Scientist: The target is a YciI family protein from Alloalcanivorax: MDYICLVYVDENRLASLPRAERDTLLAKTCDYRQALITEQHYQWGQWLPSARLATTLRHRDGGLRLRDGAAVPGDRQLALVVLLRARDLDQALRLAAGLPLVRLGCVEVRPLSEPAPWSRQGDAQGREAFVD
The starting design is a 63-residue minibinder: LNVIVLIILVDGIDDPAAVASYERDAADLNRRINELGYRLVQAFELQESESEGLALYFWRRRQ

In silico complex, binder last:
Amino acid sequence: MDYICLVYVDENRLASLPRAERDTLLAKTCDYRQALITEQHYQWGQWLPSARLATTLRHRDGGLRLRDGAAVPGDRQLALVVLLRARDLDQALRLAAGLPLVRLGCVEVRPLSEPAPWSRQGDAQGREAFVD
Amino acid sequence: LNVIVLIILVDGIDDPAAVASYERDAADLNRRINELGYRLVQAFELQESESEGLALYFWRRRQ
Repeated sequence: MDYICLVYVDENRLASLPRAERDTLLAKTCDYRQALITEQHYQWGQWLPSARLATTLRHRDGGLRLRDGAAVPGDRQLALVVLLRARDLDQALRLAAGLPLVRLGCVEVRPLSEPAPWSRQGDAQGREAFVD
Repeated sequence: LNVIVLIILVDGIDDPAAVASYERDAADLNRRINELGYRLVQAFELQESESEGLALYFWRRRQ
């Protein structure tokens, strides 16, 4: 089964790390990603830039609107998205808790099931929802 | 820019007309981003409440 992992970090704490600690965090993240690949858990992942550079869209009342800033206010902002293959939710939670960035914030884990929850765009799960 | 990441807050996901409107706007947005030389590589749709959704889209520049 596939699980989306949403990693939120306190961007101030991340920015405050000494260079050596930041380098160690990066190295641990690369090592952990490789371990997940070797065990065939890692499916996909993407780092996000700072939420200070974010623009949020809102679809409301039949239209799409721009909104400055992050989607969720607060100290913790989305920094990494990872797609994992795991046997069950218990395994997915254990794997996600091992992500090094989680020490600077938290991780939210959600199962991705078929059919998609509310729109045809979600049915694809990266299978070309917009094609055809 | 190698990657485009977009987060969309979607109101009224329990209303089929609102979902249809969102789907049209999302498809048009994807078409425009494809025209800029990007390909959609991942999309996630999450339910935050009975009436609220969160969509995440990831495009990567074509080689």
Where do they meet?

Colleague: The binder's first strand pairs with the target strand carrying L57 and H59. Its second and third strands cover a sheet surface that includes target I4, W44, V81 and L83, while its helix lies by target H59 and the loop bearing W118 and F130. Every structure and binding effect described here is a computed prediction, with no measurement behind it.

Scientist: The first round pairs Y22->W in the binder's helix with F58->K in its third strand. What happens?

Colleague: The pair is predicted to weaken binding. Tryptophan still lies against target H59 and W118, but loses the backbone hydrogen bond to H59 and gains a hydrogen bond to S119. Lysine keeps phenylalanine's contact with target W44 and hydrogen-bonds to Q46, but leaves V81. A charge may suit that greasy patch poorly, though either mutation could be responsible.

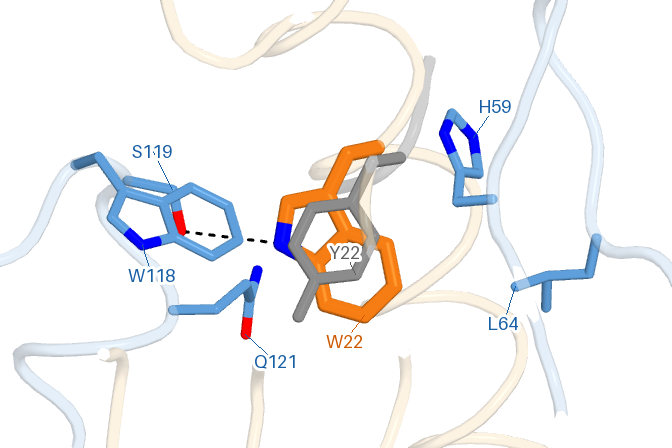
Y22->W near target H59, W118 and S119, with the old side chain gray, the new one orange and target residues blue. Each close-up shows one of several predicted models, with close polar atoms joined by dashes; the discussion ignores those that don't recur across predictions.

Scientist: What about N30->D, farther along the helix?

Colleague: Predicted binding is about the same. Asparagine rests against target F130, while aspartate has no lasting partner, so that contact seems to matter little. The starting design stays.

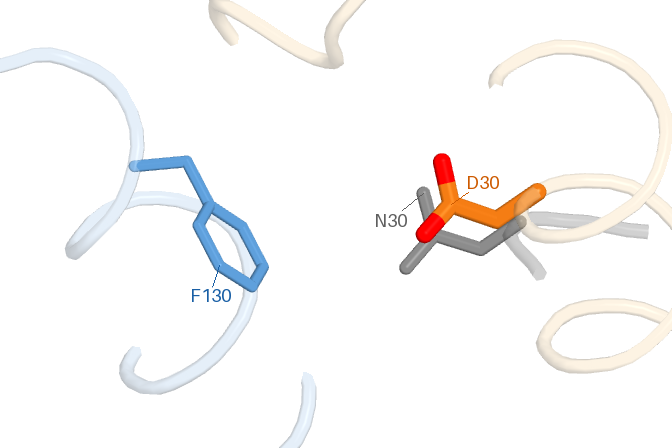
N30->D beside target F130.

Scientist: And I13->V, in the loop after the first strand?

Colleague: The calculation has no real preference. Valine is a carbon smaller but still reaches target W118, so either branched hydrophobic residue appears to serve.

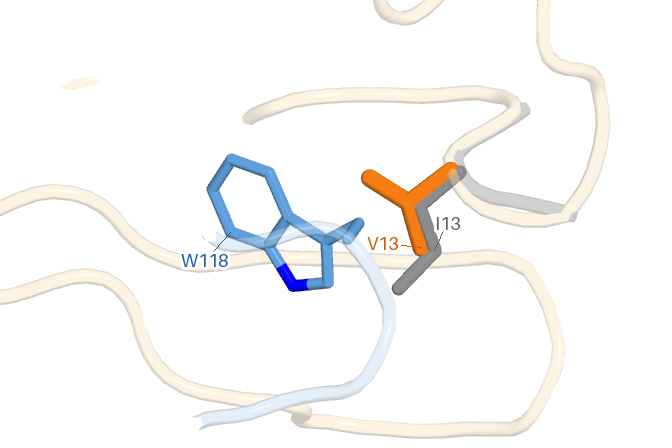
I13->V beside target W118.

Scientist: Suppose D28->E and N30->D go into the helix together.

Colleague: The complex is predicted to be about as stable as before. Neither acid at binder position 28 holds a target contact, and position 30 again lets go of target F130. Neither mutation is kept.

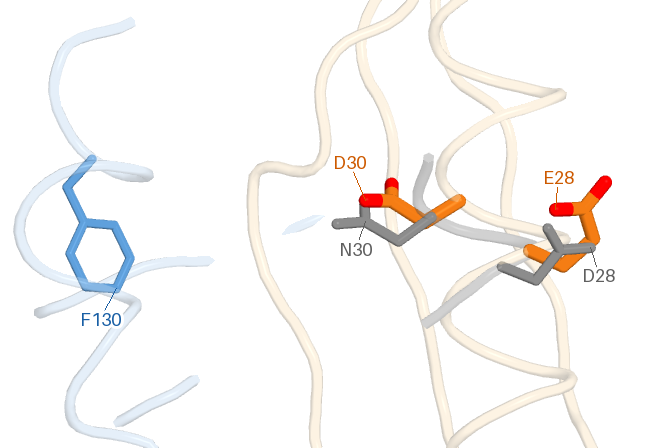
D28->E and N30->D, with target F130.

Scientist: How does L40->V fare, in the second strand?

Colleague: It leaves predicted binding essentially unchanged. Valine touches target F130 as leucine does, so the extra length seems unnecessary.

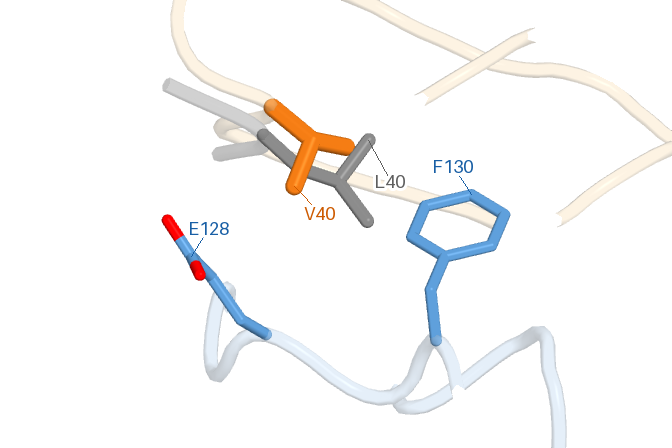
L40->V near target E128 and F130.

Scientist: And the same substitution later in that strand, L46->V?

Colleague: That is disfavored by the calculation. Both side chains lie against target R110, but with valine the backbone hydrogen bond to target W118 disappears. Branching so close to the backbone may shift the strand. Binder E48 also ends up near target E108, a like charge.

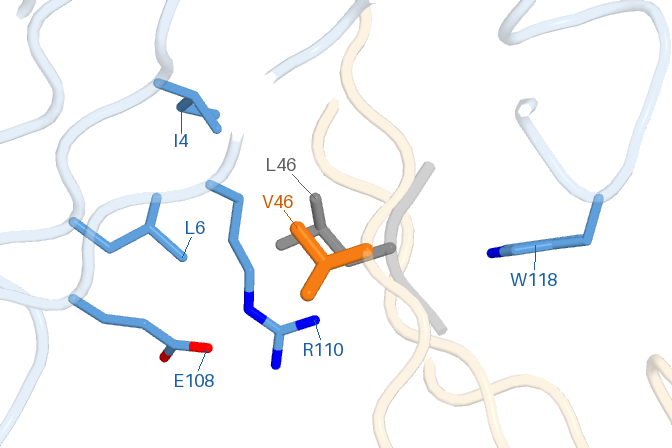
L46->V among target E108, R110 and W118.

Scientist: What does L46->K do?

Colleague: It is predicted to destabilize the complex. Lysine gains a hydrogen bond to target Y8 and a salt bridge with E108, but brings its positive charge close to R110. As with valine, the backbone bond to target W118 is lost, which suggests leucine helps hold that geometry. Leucine stays.

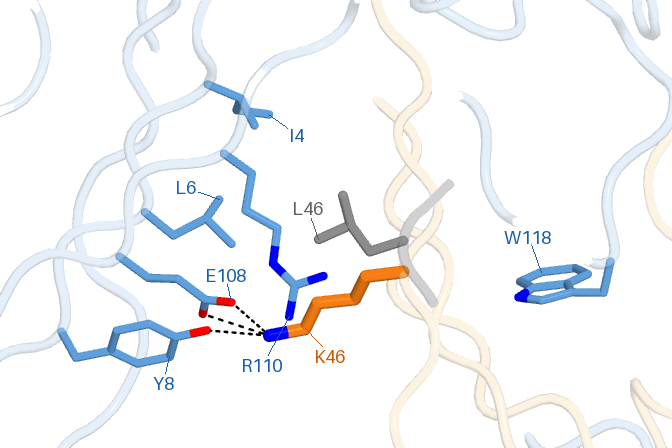
L46->K among target Y8, E108, R110 and W118.

Scientist: Back in the helix, what about L29->V?

Colleague: It is neutral in the calculation. Leucine only grazes target L57 and valine only grazes L64, so there is probably little to gain or lose.

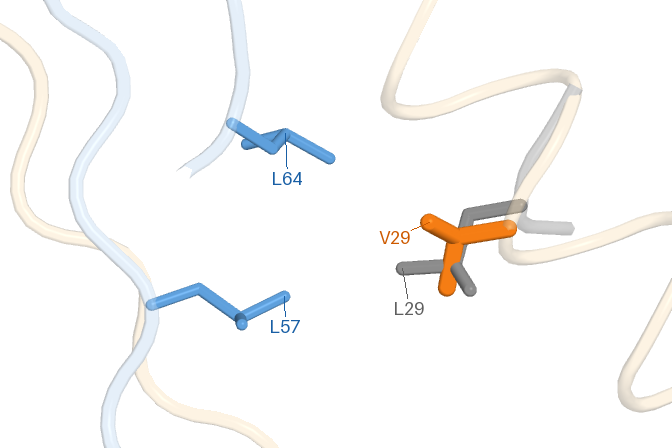
L29->V near target L57 and L64.

Scientist: And A18->G, near the start of the helix?

Colleague: No appreciable change in binding is predicted. Both residues are at the fringe of target H59. Glycine generally makes a helix less stable, but no cost shows here. The starting design remains the best design so far.

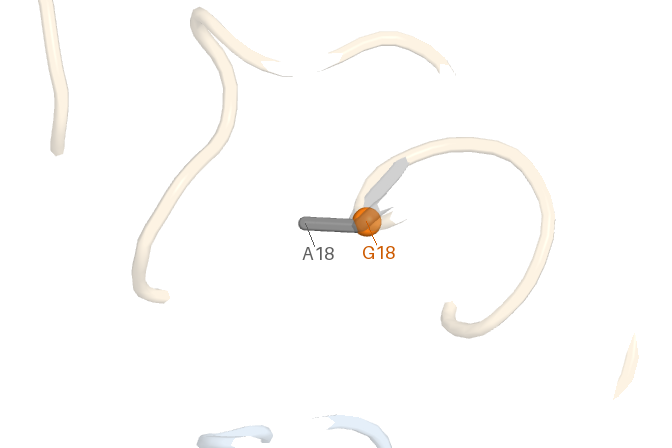
A18->G, with no target residue close enough to draw.

Scientist: What comes of I8->R, in the first strand?

Colleague: Weaker binding is predicted. Isoleucine sits against target L57, whereas arginine only brushes L57, H59 and L64. The binder's helix also loses hydrogen bonds, from S21 to the target G62 backbone and from the Y22 backbone to target H59. A long, charged side chain probably fits badly beside those leucines.

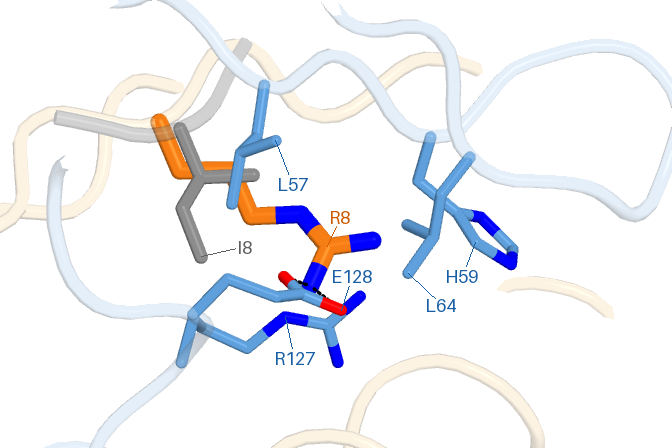
I8->R near target L57, H59 and L64.

Scientist: Next is the binder's R60->H, in the third strand.

Colleague: This is favored by the calculation and becomes the best design so far. Histidine hydrogen-bonds to target Q46, just as arginine does, so the local contact doesn't explain the gain. Elsewhere, binder L6 meets target T55, and binder I7 pairs its backbone with T55 and touches T56. The benefit may come from that longer strand pairing.

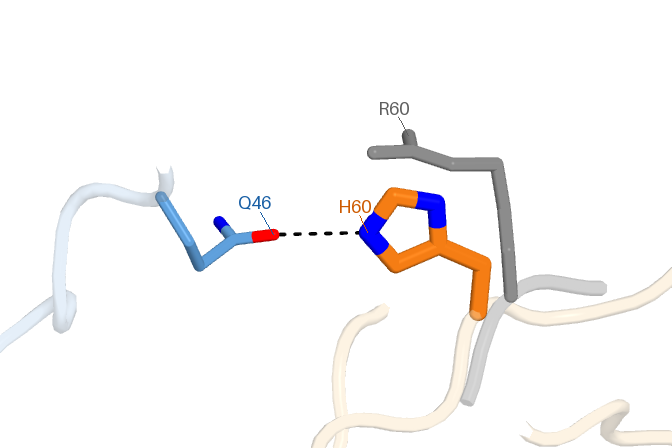
Binder R60->H beside target Q46.

Scientist: With that in place, what does L54->R do in the same strand?

Colleague: It is predicted to strengthen binding, and it is carried forward too. Leucine scarcely reaches target W118, while arginine hydrogen-bonds to target Y8 and forms a salt bridge with E108, despite the nearby positive R110. Lysine at binder position 46 finds the same partners. The likely difference is that position 54 reaches them without giving up a useful contact.

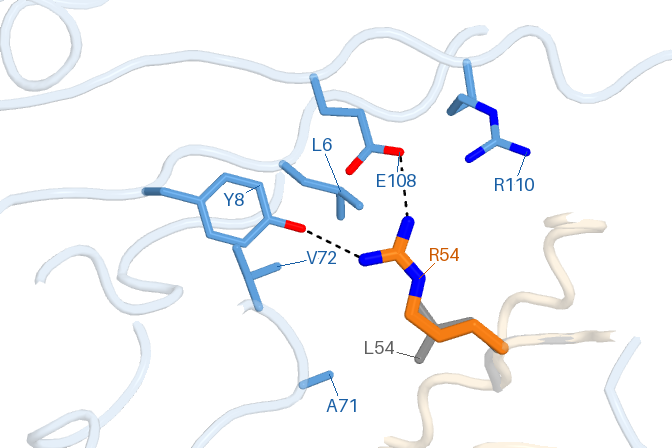
L54->R among target Y8, E108 and R110.

Scientist: How about D11->W, at the end of the first strand?

Colleague: The calculation disfavors it. Aspartate forms salt bridges with target R58 and R60. Tryptophan lies against both and keeps the backbone bond to target H59, but offers no opposite charge. The added pairing at target T55 also goes. These arginines seem to prefer an acid to bulk, so aspartate stays.

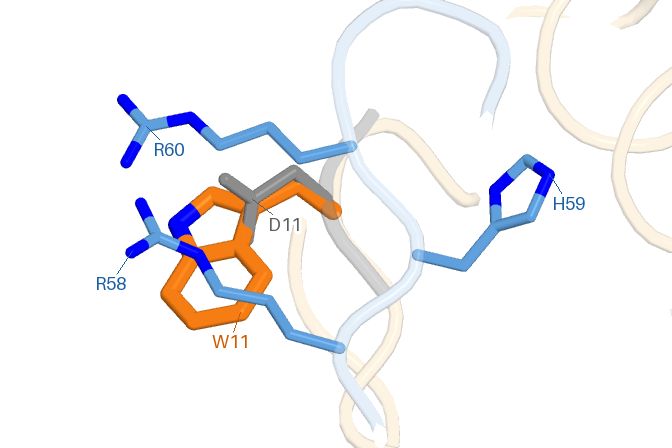
D11->W beside target R58, H59 and R60.

Scientist: What if I13->V returns alongside F44->L, in the second strand?

Colleague: Together they are predicted to destabilize the complex severely. Valine still touches target W118. Phenylalanine spans target I4, W44, L83 and L112, but leucine retains only I4, and the pairing at target T55 is lost. Since I13->V alone is neutral in the earlier design, the likely cause is leucine underfilling this hydrophobic pocket.

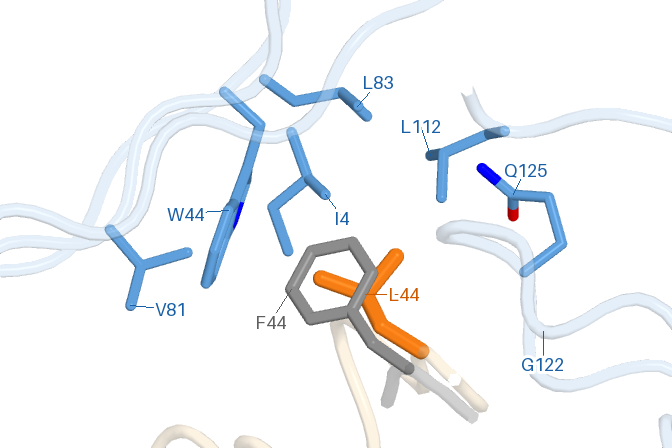
F44->L among target I4, W44, L83 and L112.

Scientist: And Q42->R, on the same strand?

Colleague: Predicted stability hardly moves, and the mutation isn't kept. Glutamine and arginine both rest against target W44, and the added charge finds no salt bridge. Either long side chain seems adequate.

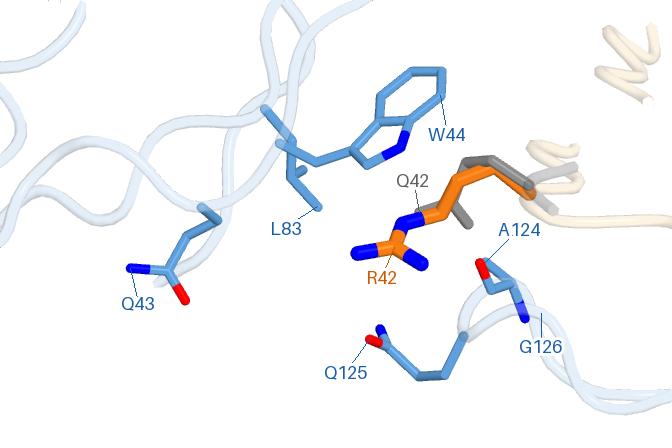
Q42->R near target W44 and L83.

Scientist: What is the outcome of A55->K, in the third strand?

Colleague: It is strongly disfavored by the calculation. Alanine has only a glancing contact with target W118. Lysine makes a fuller one, yet binder L6 and I7 lose their hold on target T55 and T56. The larger residue may push the binder out of position, though the contacts don't establish that.

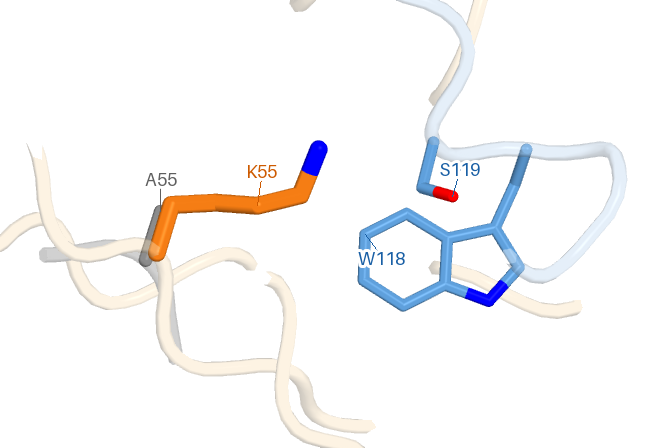
A55->K near target W118 and S119.

Scientist: Now take L6->I in the binder's first strand with D25->H in its helix.

Colleague: The combination is predicted to stabilize the complex, making it the best design so far. Binder position 6 moves its contact from target T55 to L57, a good hydrophobic partner for isoleucine. Histidine gives up aspartate's hydrogen bond to target H59 but stays against H59 and L64, where a largely uncharged ring may fit better. Binder Q47 also gains contact with target W118. Neither mutation appears alone, so the credit can't be assigned.

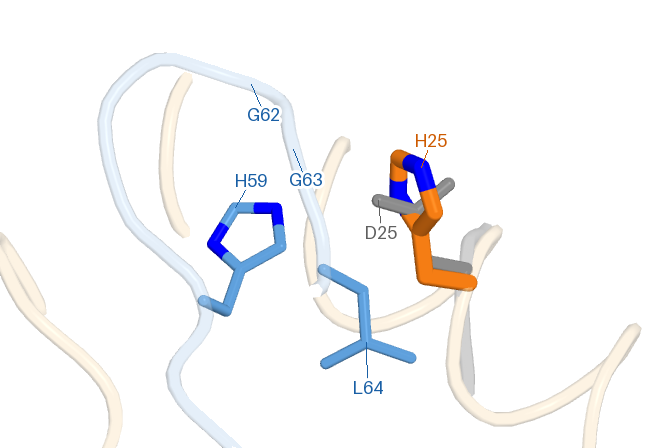
D25->H near target H59 and L64.

Scientist: On that design, what does Y22->H do?

Colleague: The prediction is much weaker binding. Histidine keeps the contact and backbone hydrogen bond with target H59, but no longer reaches W118. Binder V5 and I7 also lose their backbone pairing with target T55. Tyrosine's larger ring seems needed to bridge H59 and W118.

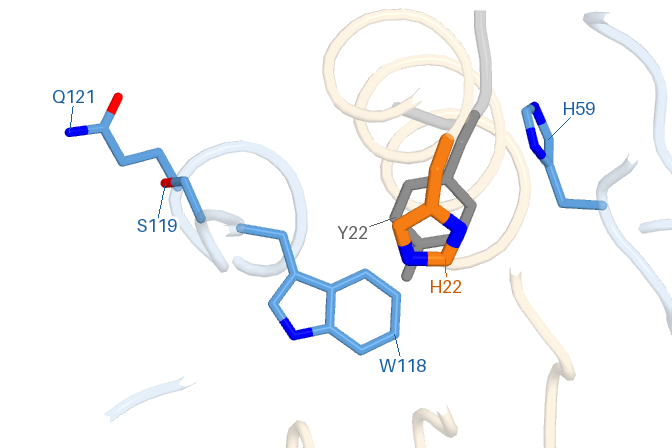
Y22->H near target H59 and W118.

Scientist: And Y22->A?

Colleague: A large destabilization of the complex is predicted here as well. Alanine likewise holds target H59 and loses W118, and a new contact from binder A55 to W118 doesn't compensate. That supports the bridging idea. Size may not be enough, however, since tryptophan reaches both but loses the backbone bond, in a disfavored pair with F58->K.

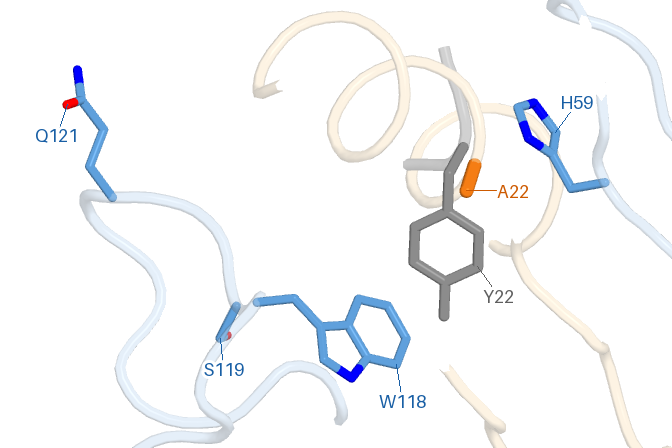
Y22->A near target H59 and W118.

Scientist: Which design comes out best overall?

Colleague: The one carrying L6->I, D25->H, L54->R and R60->H: LNVIVIIILVDGIDDPAAVASYERHAADLNRRINELGYRLVQAFELQESESEGRALYFWHRRQ
It is predicted to bind much more strongly than the starting design, and its modelled interface is a confident one.

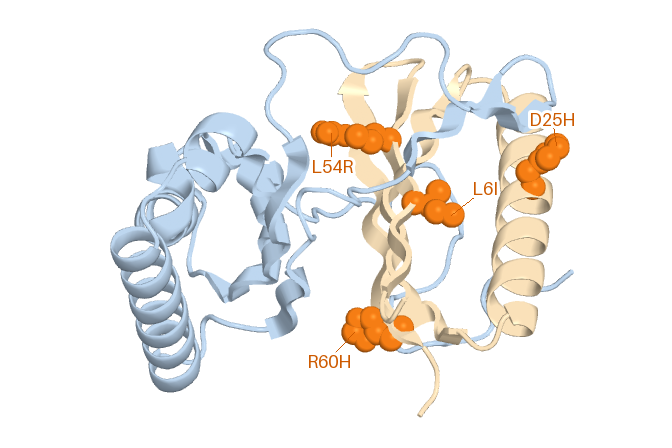
The whole final complex, with the target pale blue, the binder pale orange and side chains that differ from the start as orange spheres.

Scientist: So what does this target want from a binder?

Colleague: The predictions favor a first strand whose backbone pairs with target T55, L57 and H59, with hydrophobic side chains at binder positions 6 and 8 by target L57 and L64. They favor a large aromatic at binder 44 for the pocket of target I4, W44, L83 and L112, tyrosine at binder 22 between target H59 and W118, and leucine at binder 46 against target R110. Charges are favored where they have partners, with binder D11 at target R58 and R60, and binder R54 at target E108 and Y8. Histidine is favored at binder 60 and, together with I6, at 25.

The calculations argue against shrinking binder positions 22 or 44, replacing the acid at 11 with bulk, or putting a long positive side chain at 8, 46 or 55. Phenylalanine is the safer choice at 58, though the evidence comes only from a paired mutation. Binder positions 13, 18, 28, 29, 30, 40 and 42 tolerate the substitutions tried, with no predicted gain.